Q: The target is a bacterial cytidine deaminase: MEISEIDLQLVKAAFKALENSYSPYSRFKVGAAVRSIDGSVFTGCNVENASYGLTICAERNAVYNMVTEGKSKIEAVAVVVDGGKIVTPCGACRQVIREFADDDCPIICSSGGDFHIFRLGQLLPDSFNPSSLQ

The starting binder is a nanobody: QVKLQESGGGLVQPGGSLRLSCASSVPLSSFPIMGWYRQAPGKQRELVAGISGSGITAYADSVKGRFTISRDDAKNTVFLQMNSLTTEDTAVYYCNADRLTGGRLYEYWGQGTQVTVSS

Folding the sequences together gives this model.
């Protein structure tokens, strides 16, 4: 399987963002990057809270940074973890991504040893989305 | 200590082929992404090709269809097969790998191997 050079750069941006993870409770560092359709890249890392329900995942932070900068259409997402198995986005993060992305959106997931590509529609089939409210 | 060693460069005529090798002192499974970069005189270093552990590849537009990146995990080696070479491919080619350990990103580079395409 082949990816574009800009998707590889997106994965590298996610690795860089991971370095800033605030994860003292799980010690599980996650980085994420989103590319909007205009080519702009926005990053995030997981930010844990002592009240665990207030923890914000890397993917959601990256998407929120995109929206704060006035962009609302996702072309691609990268999610990376420090070691271990490749991890896909949690269900909440899949739904947040879906608000701004189509089923075709590549979700590139990586660990310290490899990466795999999923499509958003594979990870969140038949999703609730903006058209569901019309 | 991670060490990357390139080989296989040299002088070749336009239209010719070369195969570059990058031997790693550690298992290739240590790197989510390995690849090749090149730098021509007076130009910035640029990505040529990348490969993941599962065989996902990326290529610069200028080399698509002519170059093929591959890996042999048993030999701890990444290869770049370069076909249909032109003078524009003349550069120093560098092997690169990134490693994420302890929450830090470490970059490793080889010393480079010269590829010269000239009649």

Where do they meet?

A: All structures here are modelled, so every effect on binding is a prediction rather than a measurement. Numbering runs sequentially along each chain, not by an antibody scheme.

The site spans the target's N-terminal residues M1 to S4, the helix carrying L8, K12, F15 and E19, the segment G112 to F115, and nearby D82. The binder's CDR2 pairs backbones with the N-terminus and also covers target F115. CDR1 rests against the helix, while CDR3 reaches target K12, F15, E19 and D82. This design is our first baseline, which only an improvement replaces.

Q: What does G53D/L100V do?

A: It ranks lower, so the baseline stays. In CDR2, the aspartate makes fuller contact with target G113. In CDR3, the shorter valine keeps target F15 and D82 but loses L18. Binder R104 gains a salt bridge to target E19, while binder Y59 leaves target E2. Neither mutation can be blamed alone.

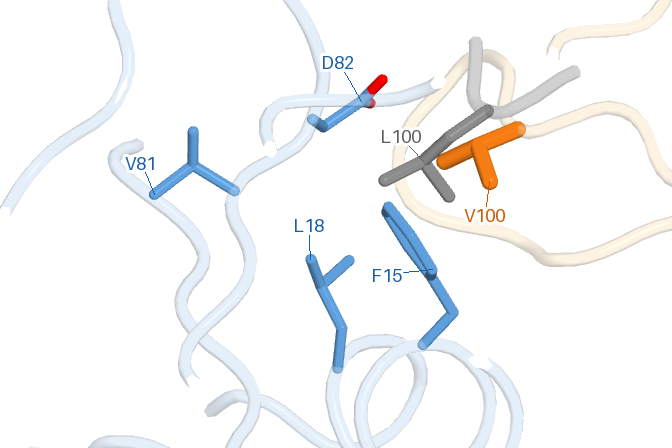
L100V beside target F15, L18 and D82, with the old side chain gray, the new one orange and target residues blue. Dashes in these pictures mark polar contacts in a single prediction; only those that persist from model to model count as bonds in the text.

Q: And S52R, in CDR2?

A: Predicted binding is far weaker. The serine sits against target F115, whereas the arginine cannot be placed reliably. There may be too little room for a long, charged side chain.

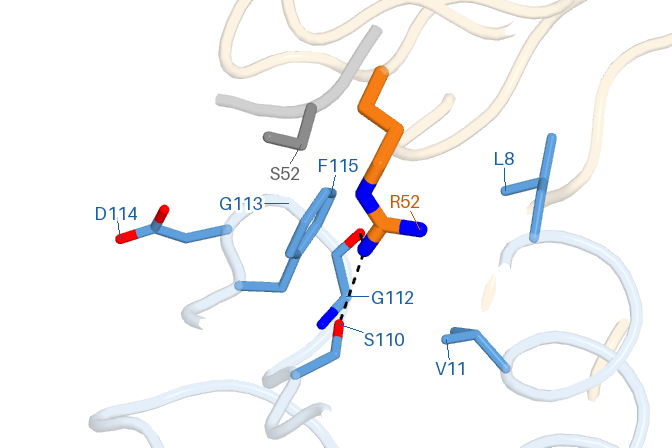
S52R near target L8, V11 and G112 to F115.

Q: What about L105Y, in CDR3?

A: The predicted effect is positive, and this becomes the baseline. Leucine touches target F15 and makes a backbone hydrogen bond to E19; tyrosine lies against both F15 and K16. Its broad ring plausibly covers the helix better. Binder D98 also settles against target K12, although binder S54 loses its hydrogen bond to target D114.

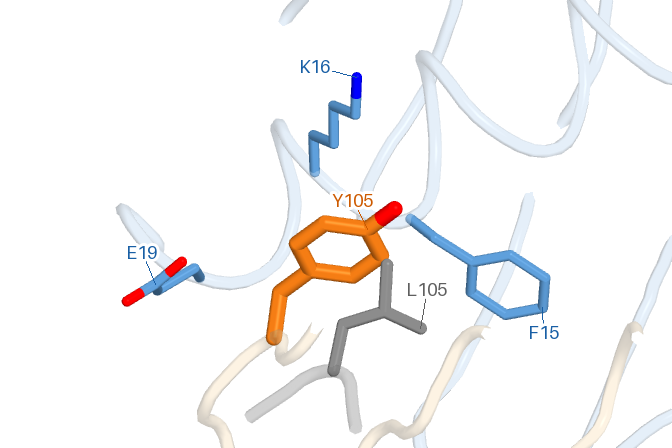
L105Y with target F15, K16 and E19.

Q: How does I56V/Y105G/E107N fare?

A: It is inferior by the score. The CDR2 valine keeps isoleucine's contacts with target M1, I3 and F115. In CDR3, glycine gives up the ring's coverage of target F15 and K16, and asparagine cannot maintain a salt bridge to target K12. Those losses are the likelier causes.

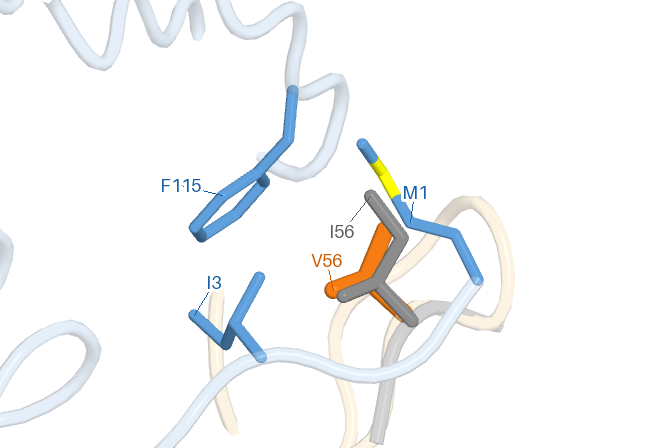
I56V with target M1, I3 and F115.

Q: What happens with G102E, in CDR3?

A: The ranking hardly moves, so glycine stays. A marginal contact with target D82 becomes a backbone hydrogen bond, while binder S54 loses its backbone bond to target G113. These shifts may offset each other.

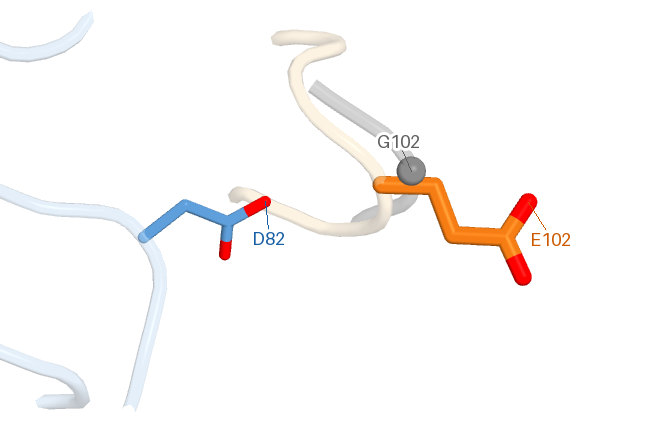
G102E beside target D82.

Q: And A58S, in CDR2?

A: This design is less likely to bind, by the model. Serine keeps alanine's contacts with target I3 and L8 and adds hydrogen bonds to the backbone of I3, S4 and E5. The contacts alone don't explain the drop; perhaps this snug, hydrophobic spot penalizes extra bulk or a buried hydroxyl.

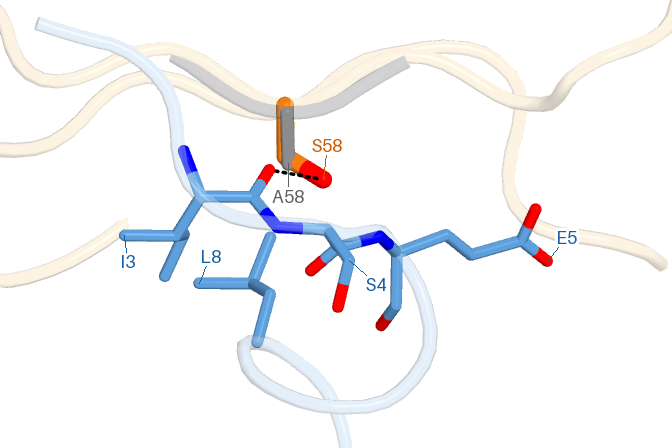
A58S among target I3, S4, E5 and L8.

Q: What comes of S54N/I56V, both in CDR2?

A: The pair ranks higher and joins the baseline. Asparagine retains serine's backbone pairing with target G113, adds hydrogen bonds to D114 and the F115 backbone, and touches F115. Valine again preserves isoleucine's contacts. The amide's longer reach may be responsible, but neither mutation is tested alone.

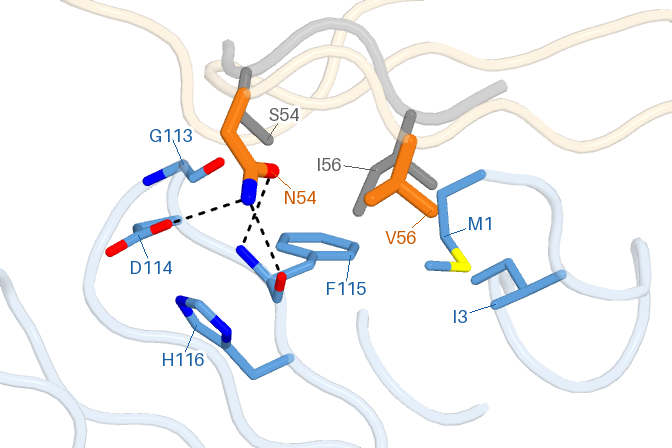
S54N/I56V with target M1, I3, G113, D114 and F115.

Q: What about G103N/R104L/Y105I, in CDR3?

A: The predicted effect is negative. Asparagine firms up a contact with target K29, and position 104 still only grazes target E19. Isoleucine touches target F15 and E19 but lacks tyrosine's contact with K16. Binder L100 also leaves target F15, and binder Y37 loses a hydrogen bond to target K12, suggesting a looser fit along the helix.

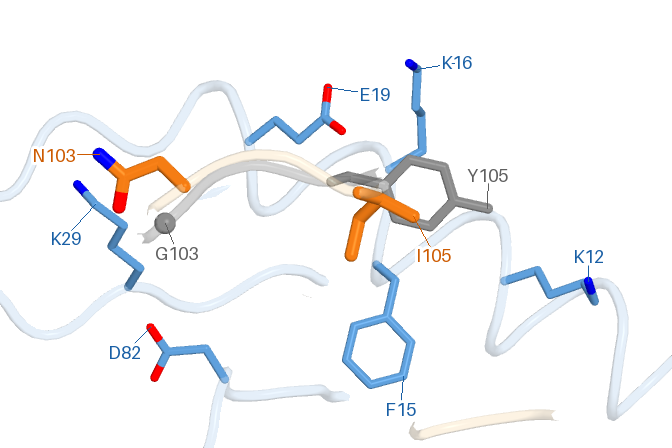
Y105I and G103N with target F15, K16, E19 and K29.

Q: How does L100I compare?

A: Predicted binding is essentially unchanged, and leucine stays. Like valine earlier, isoleucine keeps target F15 and D82 but loses L18. That loss alone therefore probably doesn't explain the first round.

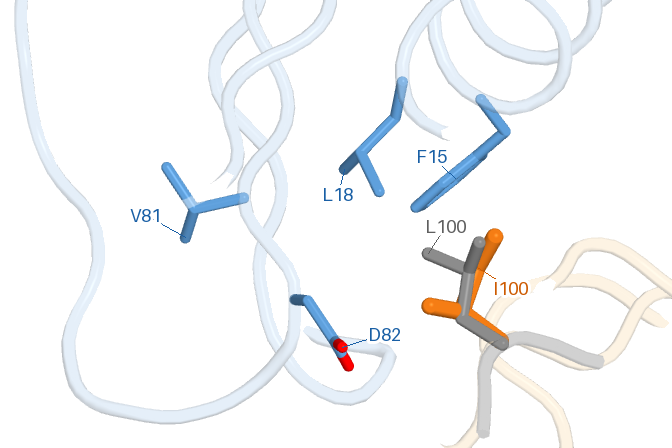
L100I beside target F15, L18 and D82.

Q: And N54R/T57S/D98E?

A: It ranks about level and is not carried forward. Arginine lies against target G113 and D114 without asparagine's hydrogen bonds, while binder S52 gains one to the target G113 backbone. Serine 57 preserves CDR2's pairing with target M1 and I3. In CDR3, glutamate keeps the salt bridge to target K12 and reaches F15, but binder I33 loses target F15 and F115. Gains and losses seem to balance.

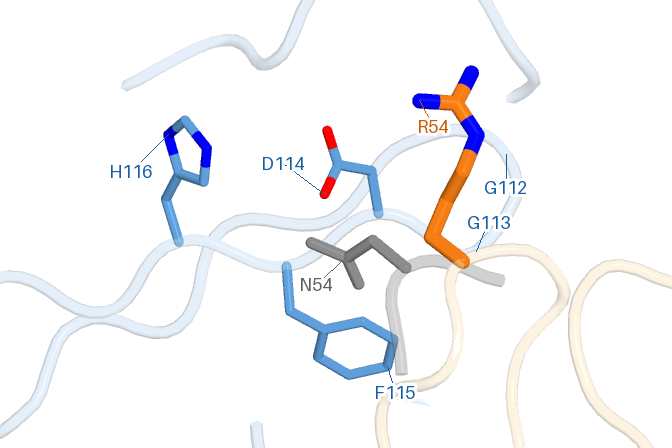
N54R alongside target G112 to H116.

Q: What does A58M/T101N/Y105V do?

A: It ranks far lower. Methionine touches target I3 and L8, as alanine does, but may crowd them. In CDR3, asparagine loses threonine's faint contact with target D82, and valine meets target F15, K16 and E19 with a smaller side chain. Binder I33 loses target K12 and F15, and binder N54 its hydrogen bond to target D114, hinting at wider disruption.

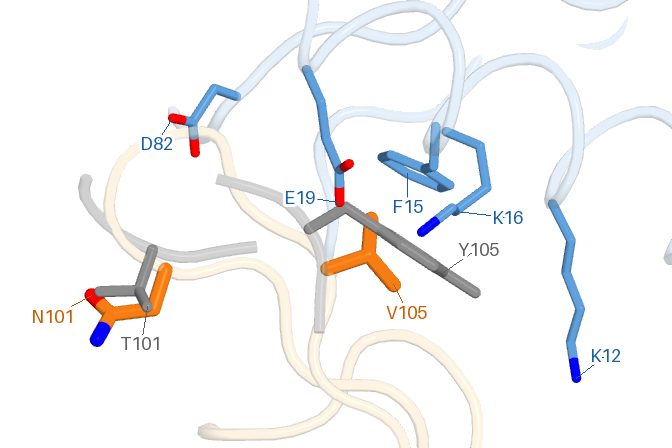
Y105V and T101N with target F15, K16, E19 and D82.

Q: How about T57V/G102D?

A: The predicted effect is neutral, leaving the baseline in place. Valine keeps the bonds to target M1 and I3, which use only backbone atoms, and adds contact with E2. Aspartate 102, like glutamate before it, makes a backbone hydrogen bond to target D82 with no evident benefit.

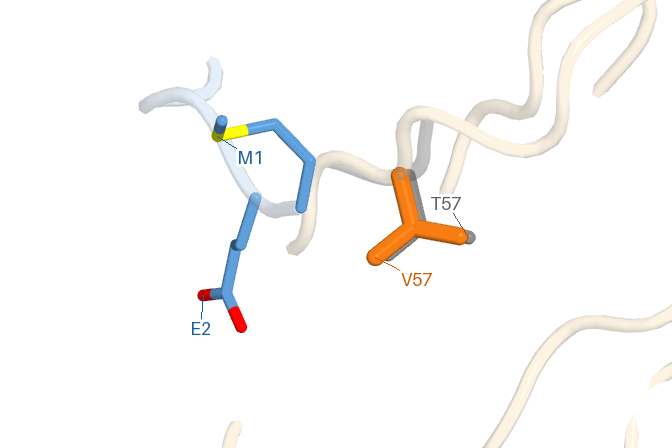
T57V beside target M1 and E2.

Q: What happens with G50N/R104G?

A: By the model, this design is far less likely to bind. In CDR2, asparagine presses against target L8, which glycine only skims, so it may force a polar group into a tight hydrophobic space. Position 104 remains at the fringe of target E19. Target K12 loses its bonds to binder N96 and E107, the latter switching to target K16. Either mutation could contribute.

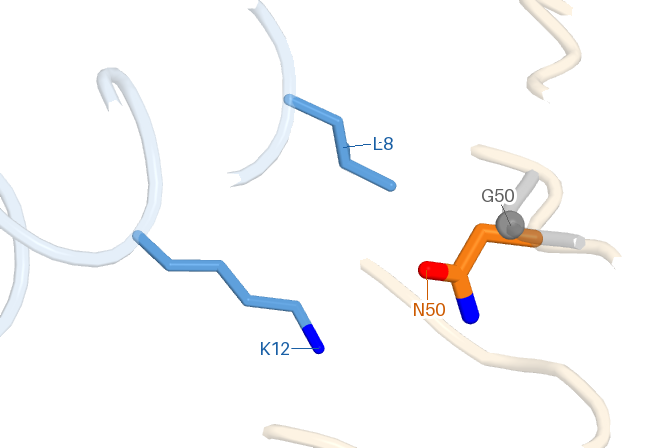
G50N with target L8 and K12.

Q: And N54I/Y59L/E107D?

A: Predicted binding is weaker. Isoleucine touches target D114 but loses asparagine's hydrogen bonds. Also in CDR2, leucine lacks tyrosine's close contact with target E2, whose salt bridge to binder K64 disappears. Aspartate 107 keeps the charge but seems too short to reach target K12.

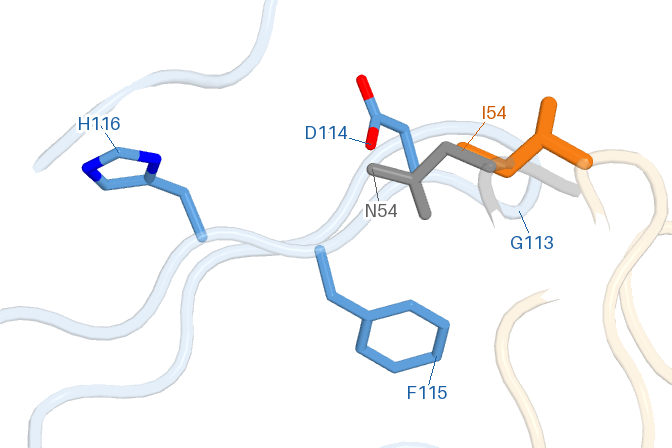
N54I near target G113, D114 and F115.

Q: How does P32L/G53S/N54S fare?

A: It is superior by the score and becomes the baseline. In CDR1, leucine keeps proline's contacts with target F15 and G112. Position 53 trades a backbone bond with target G113 for a hydrogen bond to the G112 backbone. Position 54 gives up its hydrogen bonds to target D114 and F115, but both it and binder S52 bond to the target G113 backbone. This row of small hydroxyl groups may suit the glycine loop, even as binder I33 loses target F15 and F115. No single mutation can take the credit.

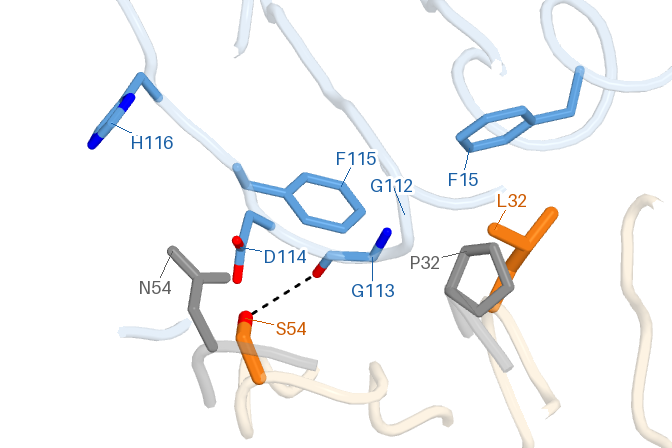
N54S and P32L with target F15, G112, G113 and D114.

Q: What about S53F/G103M?

A: That ranks lower. Phenylalanine loses serine's hydrogen bond to target G112 and merely brushes the loop. Methionine makes fuller contact than glycine with target K29 and D82, but the pair brings no net benefit.

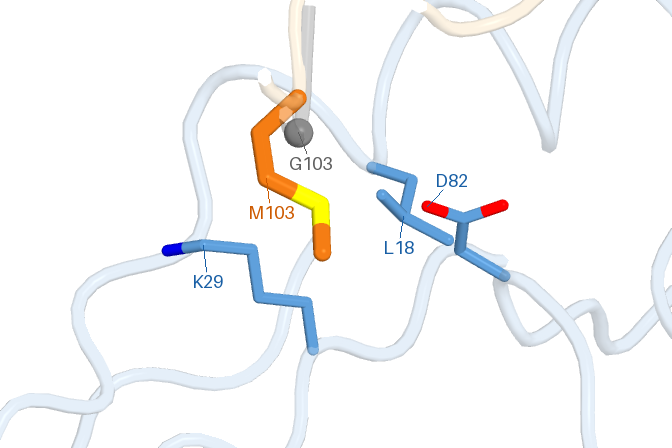
G103M with target L18, K29 and D82.

Q: Which design is best overall?

A: The one carrying P32L/G53S/I56V/L105Y, with position 54 back at serine. It ranks far higher than the start, and its interface is predicted with confidence.

Its sequence is: QVKLQESGGGLVQPGGSLRLSCASSVPLSSFLIMGWYRQAPGKQRELVAGISSSGVTAYADSVKGRFTISRDDAKNTVFLQMNSLTTEDTAVYYCNADRLTGGRYYEYWGQGTQVTVSS

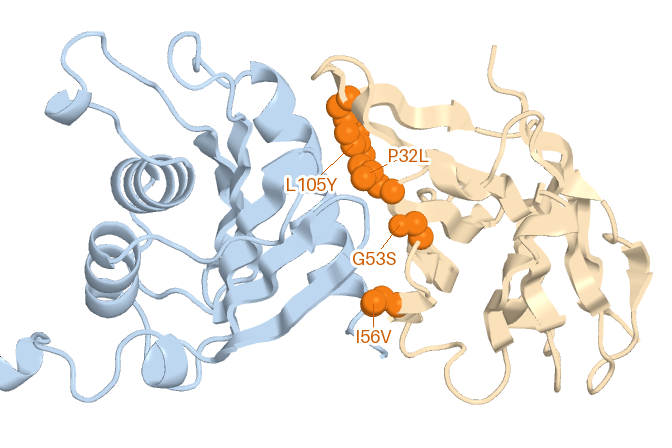
The final complex, with the target pale blue, the binder pale orange and side chains that differ from the start as orange spheres.

Q: What does this target want from a binder?

A: Along the helix, the predictions favor hydrophobic cover: binder L32, L100 and Y105 around target F15, and binder I33 against target L8 and K12. Tyrosine at 105 has the clearest support, while 100 accepts leucine or isoleucine. They also favor acidic side chains at binder 98 and 107 that can reach target K12, backed by a hydrogen bond from binder N96.

In CDR2, the favored arrangement has serines at 52 to 54 bonding to the target's G112 and G113 backbone, a branched hydrophobic residue at 56 against target M1, I3 and F115, and backbone pairing at 57, where the side chain seems to matter little.

The predictions argue against arginine at binder 52 and serine at 58. Less directly, the combined mutations warn against enlarging 50 or 58, putting bulk or charge at 53, removing the ring at 105 and shortening 107.